Designing a nanobody against a Vibrio 6-phosphogluconate dehydrogenase NADP-binding domain-containing protein

How do you grip a surface where oily side chains lie among charges and polar backbone? Covering nonpolar groups is generally favorable, but a polar group stripped of water needs a new partner. This site poses that problem across the helices, strands and loops of the target, a 6-phosphogluconate dehydrogenase NADP-binding domain-containing protein from Vibrio.

Target sequence: MAKISRLALIGFGLTAQNMLRLGVNQAERVITAFDPNTLHDDSCKTQLERFISSGVQGCFSVADAINSAHLILLSDAERDLTPWLEELVPQLKPGQMVADLRSGSVDKARLQQEVESQQAAFIDGEIDIHHDHLVIRSTQHTRLLEIFKSLDIRTAHLDLNHAS

Starting nanobody: EVQLLESGGGEVQPGGSLRLSCAASGFTASDYFMSWYRQAPGKQREWVSTITSKGLTFYAESVKGRFTISRDNAKNTLYLQMSSLRAEDTAVYYCAKSVGFGAKPGPGANVYWGQGTLVTVKP

Modelled complex:
Amino acid sequence: MAKISRLALIGFGLTAQNMLRLGVNQAERVITAFDPNTLHDDSCKTQLERFISSGVQGCFSVADAINSAHLILLSDAERDLTPWLEELVPQLKPGQMVADLRSGSVDKARLQQEVESQQAAFIDGEIDIHHDHLVIRSTQHTRLLEIFKSLDIRTAHLDLNHAS
Amino acid sequence: EVQLLESGGGEVQPGGSLRLSCAASGFTASDYFMSWYRQAPGKQREWVSTITSKGLTFYAESVKGRFTISRDNAKNTLYLQMSSLRAEDTAVYYCAKSVGFGAKPGPGANVYWGQGTLVTVKP
Repeated sequence: MAKISRLALIGFGLTAQNMLRLGVNQAERVITAFDPNTLHDDSCKTQLERFISSGVQGCFSVADAINSAHLILLSDAERDLTPWLEELVPQLKPGQMVADLRSGSVDKARLQQEVESQQAAFIDGEIDIHHDHLVIRSTQHTRLLEIFKSLDIRTAHLDLNHAS
Repeated sequence: EVQLLESGGGEVQPGGSLRLSCAASGFTASDYFMSWYRQAPGKQREWVSTITSKGLTFYAESVKGRFTISRDNAKNTLYLQMSSLRAEDTAVYYCAKSVGFGAKPGPGANVYWGQGTLVTVKP
């Protein structure tokens, strides 16, 4: 699998920020992000500063963030992304991949169905950050390993468990 | 139809000041996030400053305290006031109507660029 040259992060909270710190080589790829906090006066400045300090290009809509993105990652369960995912799904194109790695009680079955109806790929998993490593849980282990290898993420700190 | 025309570049001594202008046409600049970027010879284009549609301003750490972004909505014009200029500020400066905000513009992002204006800070 070729290296992923364009990555979009939808919902840019602590999990996304730590994933980038621990694994993704930002110098070799375009990384875009969208977060609903960008759209509110009282959180906009802080959110934009997070984009700057993380070295990603913050976008003001999901459409701009996912445009030409090979991989679209969801990692931060505390973000209510429902209205934004409703905007995102109709804009997906064949060949794009959505990896929903949000941990906890997040219902992904409807999202998977909607993503696949656009002929885009869907990966279901969970990611947690523990000290200096990533804990990944998924039934799609082989596919996730290929994705993380394409993102230059070290596998030494990966726990690839089938759901506990 | 979107056009951005930068002006105000030139040669200046270290510690000097310049004011760059960007005349926008084909859109209302105050409805968008507007940015300055710069590109030194042989380097990637880097983000300098952004003003949001709500008037919030942001600066790269390398220019914070020395550069000020502003706009004149009546003239549909963006400005960059540069002071305490250093040799490392030498670059072509570009005005941008941005679809995004951040440190690294990517290929394939829908960014409308001007032609640029050269700023040279003598060694």

Every structure and binding outcome here is computed, and none comes from a measurement. Numbering runs sequentially along each chain rather than by an antibody scheme. Each round mutates the binder in its recognition loops, CDR1 to CDR3, and ranks the variant against the best design so far, called the parent sequence.

Round 1. F58T shrinks a CDR2 side chain and V99W enlarges one in CDR3. The starting design has no reliably modelled pose, so its contacts are unknown. Does this pair sacrifice binding strength? Prediction: Yes, strength is sacrificed. The variant cannot be placed reliably either, leaving the loss unexplained.

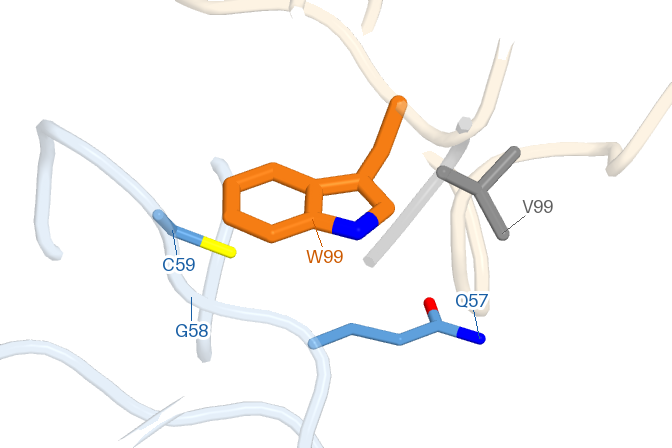
V99W near target Gln57, Gly58 and Cys59, with the old binder laid onto the new pose; close-ups show the old side chain gray, the new one orange and target residues blue. Each close-up shows one of several predicted models, with close polar atoms joined by dashes; the text follows the consensus of the predictions, so the two can differ.

Round 2. F33I swaps a CDR1 ring, its partners unknown, for a branched hydrocarbon. Is this beneficial, detrimental or neutral? Prediction: Roughly neutral, and the parent sequence stays. The pose remains uncertain, so the tie says little about what this position prefers.

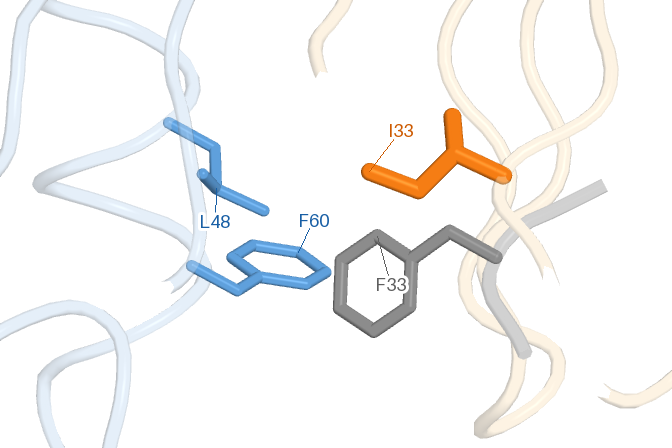
F33I with target Leu48 and Phe60.

Round 3. K54W replaces a flexible, charged CDR2 lysine, also without assignable contacts, with a bulky aromatic. How does recognition of the target change? Prediction: Recognition worsens. No trustworthy pose emerges to show why.

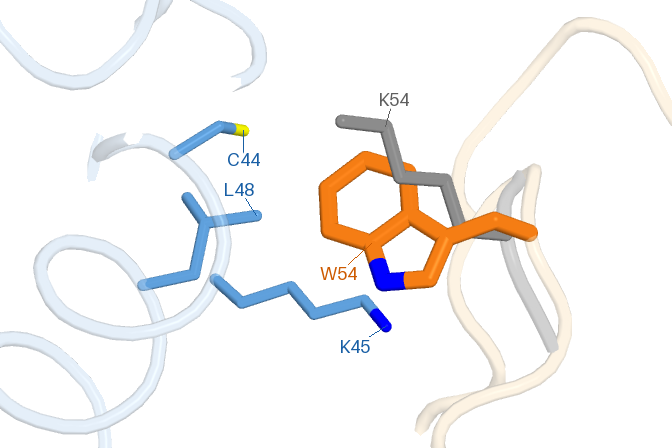
K54W with target Cys44, Lys45 and Leu48, the old binder laid onto the new pose.

Round 4. G102P and N110D change two CDR3 residues whose placement is unsettled. Does binding go up, go down or stay flat? Prediction: Up by a wide margin, and both mutations join the parent sequence. A credible pose appears, with Pro102 grazing target Gln57 and Asp110 grazing target Arg6 and Asn67. Proline may stiffen the loop, and aspartate may be attracted to the arginine, but their contributions cannot be separated.

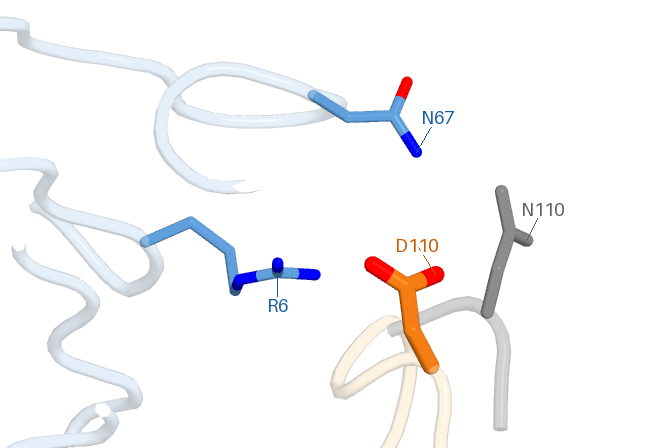
N110D with target Arg6 and Asn67.

Round 5. F101Y and P107Q both alter CDR3. Binder Phe101 rests on target Ile52 and shares a backbone hydrogen bond with target Gly58, while Pro107 has no lasting contact. Does the pair improve, impair or maintain binding? Prediction: It likely impairs binding severely. The pose becomes unreliable. The added hydroxyl may suit an oily patch poorly, or losing proline may loosen the loop.

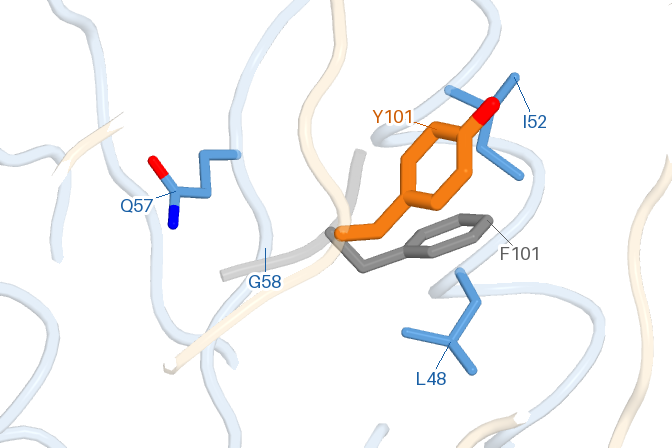
F101Y with target Leu48, Ile52, Gln57 and Gly58.

Round 6. K54T and K104Q remove two positive charges. Binder Lys54 hydrogen-bonds to the backbone of target Thr38 and lies against target Cys44 and Phe60, while Lys104 in CDR3 only brushes target Asn25 and Gly55. Is binding strength sacrificed? Prediction: Yes, heavily. No dependable pose remains. Threonine probably lacks the reach for lysine's contacts at 54, though either mutation could be responsible.

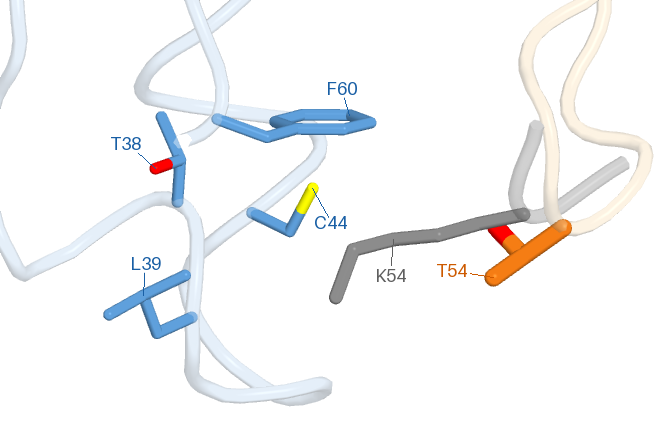
K54T with target Thr38, Cys44 and Phe60, the variant laid onto the earlier design's pose.

Round 7. F33V and F58Y change two binder rings. Phe33 leans on target Phe60, and Phe58 covers Lys45, Leu48, Glu49 and Ile52 on a target helix. Which label fits: beneficial, detrimental or neutral? Prediction: Strongly detrimental. Val33 holds no steady contact, while Tyr58 instead meets target Cys44, Leu48 and Phe60 and hydrogen-bonds to the Thr38 backbone. Binder Lys54 loses target Cys44 and Phe60, and binder Leu56 loses target Lys45. Tyrosine may be intruding on lysine's place, and valine may be too short.

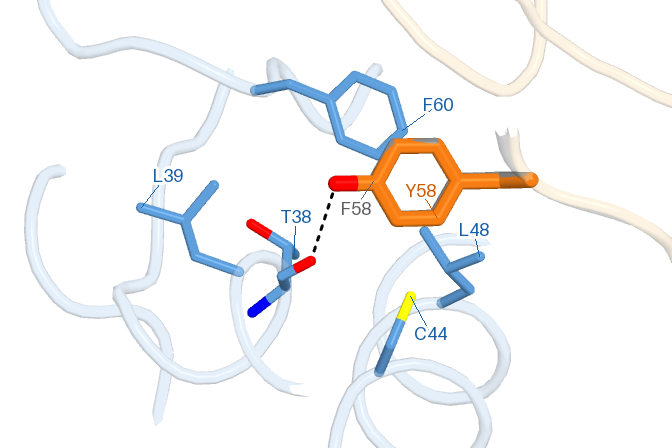
F58Y with target Thr38, Cys44, Leu48 and Phe60, the old binder laid onto the new pose.

Round 8. S53Y enlarges a CDR2 serine that just reaches target Phe60. What happens to recognition? Prediction: It worsens. Tyr53 settles against Phe60, binder Phe33 gains target Leu48, and binder Lys54 forms a salt bridge with target Asp41 but leaves Phe60. The added contacts apparently do not repay disturbing the existing arrangement.

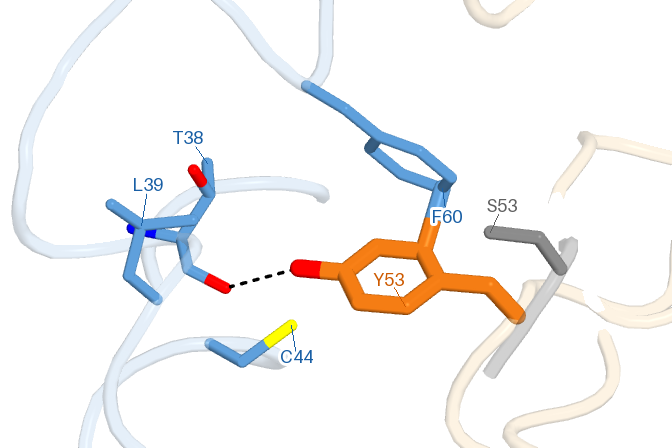
S53Y with target Thr38, Leu39, Cys44 and Phe60.

Round 9. L56I reshapes a CDR2 leucine lying on target Lys45, and F101P replaces the residue that engages target Ile52 and Gly58. Would you expect improved, impaired or maintained binding? Prediction: Likely impaired, and greatly. The binder no longer has a clear placement. Proline lacks an amide hydrogen and restricts the backbone, which could break the pairing with Gly58, although L56I may contribute.

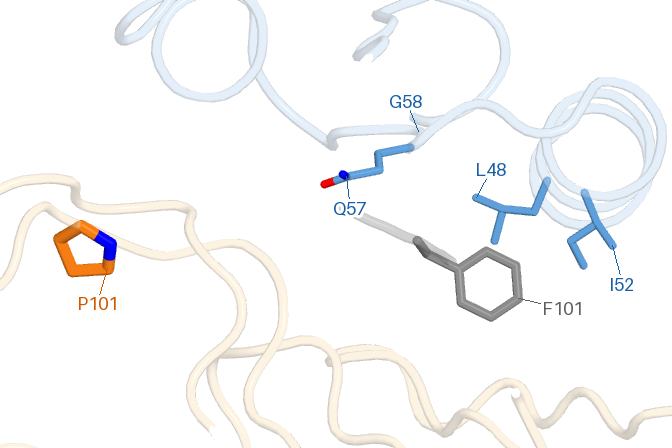
F101P with target Leu48, Ile52 and Gly58, the variant laid onto the earlier design's pose.

Round 10. K54I replaces the lysine spanning target Thr38, Cys44 and Phe60, while F58W enlarges the ring on the target helix. Does this cost binding strength? Prediction: Yes, a great deal. Ile54 keeps only Cys44, and Trp58 retains target Lys45, Leu48 and Ile52 but loses Glu49. Isoleucine's side chain cannot donate a hydrogen bond, and tryptophan may be too bulky, so either could explain the drop.

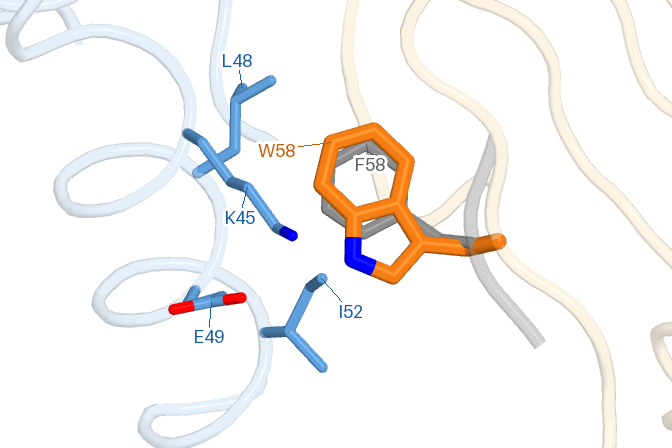
F58W with target Lys45, Leu48, Glu49 and Ile52.

Round 11. V99D and A109Q make CDR3 more polar. Binder Val99 sits against target Asp64, and Ala109 skims target Arg6, Val30 and Gln57. Is the pair beneficial, detrimental or neutral? Prediction: Detrimental. Asp99 puts a negative charge beside Asp64, and Gln109 no longer reaches Arg6, though binder Leu56 gains target Cys44. Repulsion is a plausible cause, but it is not tested alone.

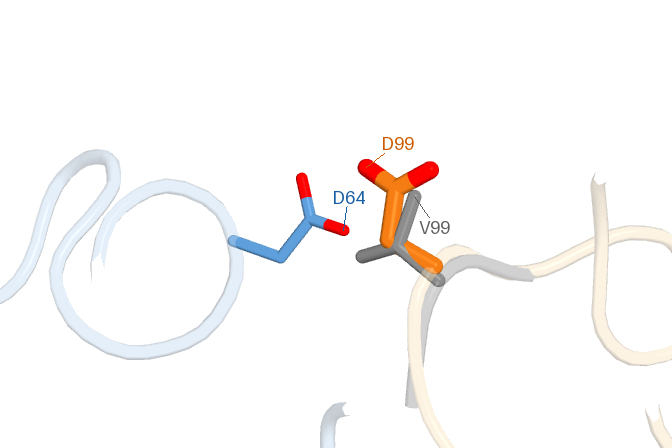
V99D with target Asp64.

Round 12. P102M puts a flexible side chain in place of the proline that lightly meets target Gln57. How does recognition respond? Prediction: It worsens sharply. Met102 makes fuller contact with Gln57 and binder Trp47 gains target Ile52, while binder Lys54 loses target Cys44. This single mutation suggests that proline matters more for shaping the loop than for touching the target.

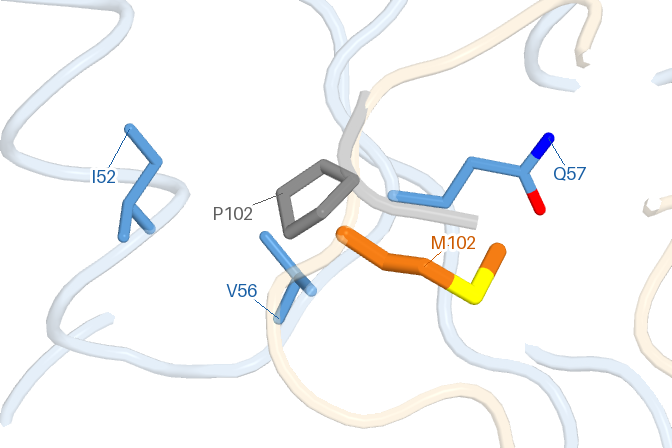
P102M with target Ile52, Val56 and Gln57.

Round 13. T52I changes a CDR2 threonine resting on target Phe60, and A103M lengthens a CDR3 alanine at the edge of target Gln57. Is binding up, down or flat? Prediction: Down. Ile52 keeps Phe60, but binder Lys54 loses it, and Met103 finds no stable partner. Crowding around Phe60 is one possible reason, as in round 8.

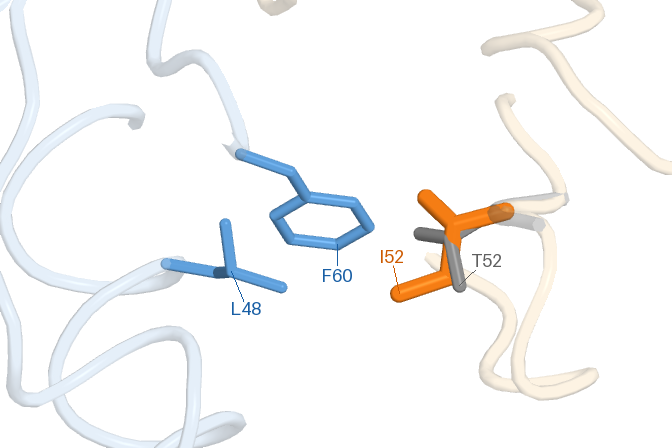
T52I with target Leu48 and Phe60.

Round 14. G108A adds a methyl to a CDR3 glycine with no persistent contact, and D110W replaces the aspartate near target Arg6 and Asn67. Is binding likely to be improved, impaired or maintained? Prediction: Likely impaired. Ala108 brushes target Gln57, while Trp110 lies on Asn67 and leaves Arg6. Losing either the charge attraction or glycine's backbone freedom could outweigh the added contact.

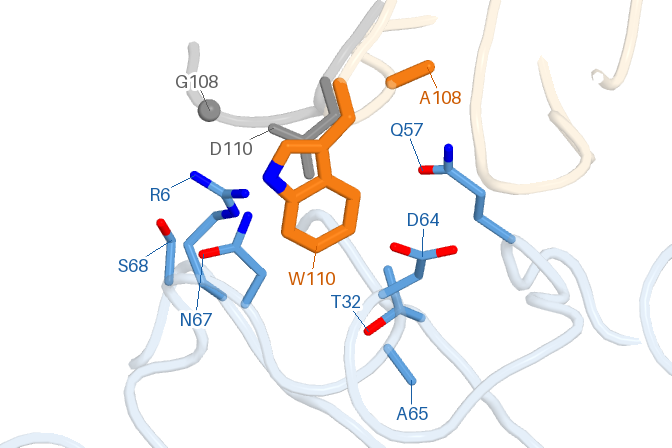
D110W and G108A with target residues including Arg6, Gln57 and Asn67.

Round 15. G100L gives a side chain to a CDR3 glycine in faint contact with target Gln57, Gly58 and Cys59. Does it sacrifice binding strength? Prediction: No, strength improves, and G100L enters the parent sequence. Leu100 nestles against target Thr32 and Gln57, probably filling space that glycine leaves empty. Even polar residues offer carbon surfaces for a leucine to cover.

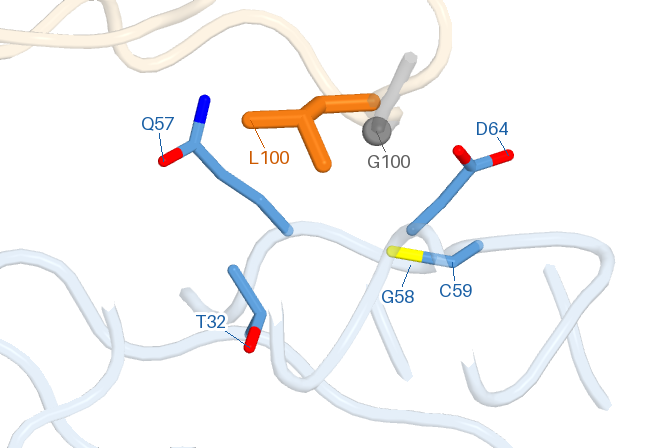
G100L with target Thr32, Gln57, Gly58 and Cys59.

Round 16. F58L and F101L exchange two rings for leucines. Binder Phe58 covers target Lys45, Leu48, Glu49 and Ile52, while Phe101 now touches Leu48 and Ile52 and pairs with the target's Gly58 backbone. Would you call this beneficial, detrimental or neutral? Prediction: Beneficial, and both mutations are carried forward. The leucines keep all those contacts, and Leu101 adds packing against target Phe51 and Gly58. Binder Trp47 gains target Ile52 and binder Ala103 gains target Gly55 and Val56, though binder Gly108 loses a backbone hydrogen bond to target Arg6. Smaller oily groups may let the surfaces fit more closely, but the credit belongs to the pair.

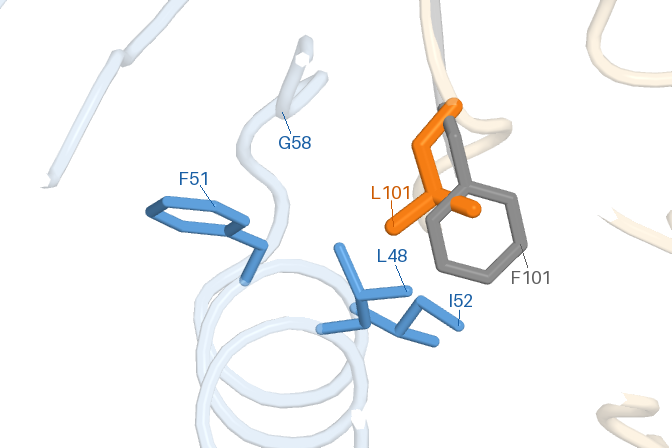
F101L with target Leu48, Phe51, Ile52 and Gly58.

Round 17. S53D puts a charge in place of the serine bordering target Phe60, and L100V shortens the leucine now touching target Thr32, Gln57 and Cys59. How is recognition altered? Prediction: It worsens greatly. Asp53 has no steady partner, Val100 keeps only Gln57, and the pose shifts. Binder Thr52 and Lys54 lose Phe60 and binder Leu58 loses target Ile52, despite new contacts from binder Phe33, Pro102 and Lys104. Shorter reach, a charge near an oily ring, or both may unseat the binder.

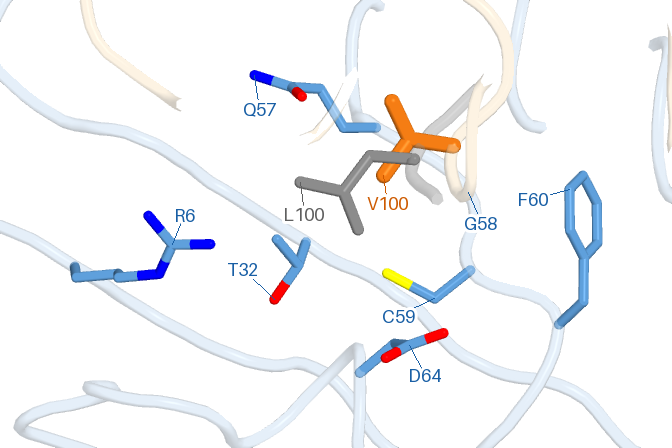
L100V with target residues including Thr32, Gln57, Cys59 and Phe60.

The best design is the parent sequence from round 16. It carries F58L, G100L, F101L, G102P and N110D, ranks far above the start, and has a confidently predicted interface.

Final sequence: EVQLLESGGGEVQPGGSLRLSCAASGFTASDYFMSWYRQAPGKQREWVSTITSKGLTLYAESVKGRFTISRDNAKNTLYLQMSSLRAEDTAVYYCAKSVLLPAKPGPGADVYWGQGTLVTVKP

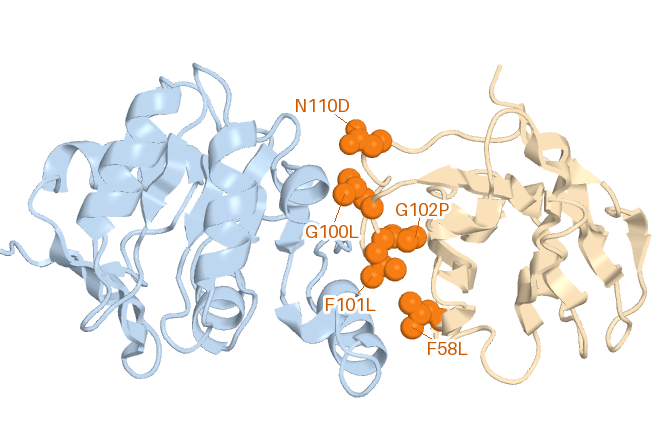
The final complex, with the target pale blue, the binder pale orange and side chains that differ from the start as orange spheres.

What does this target want from a binder? The predictions favor medium-sized oily side chains along the target helix from Lys45 to Ile52. Binder Leu58 and Leu101 cover it, flanked by Leu56 and framework Trp47, and position 101 also needs a backbone able to pair with target Gly58. Around target Phe60, they favor binder Phe33, Thr52 and Lys54, with a small serine at 53. Lysine seems well suited because it offers both a hydrocarbon stem and a hydrogen bond to target Thr38.

In CDR3, the predictions favor uncharged Val99 beside target Asp64, Leu100 reaching target Thr32, proline at 102, small alanines at 103 and 109, and Asp110, which forms a salt bridge with target Arg6 in the final model. They argue against replacing binder Lys54 or Pro102 and against crowding target Phe60. Less certainly, since the evidence comes from paired mutations, they also disfavor larger rings at binder position 58, tyrosine or proline at 101, and a negative charge at 99.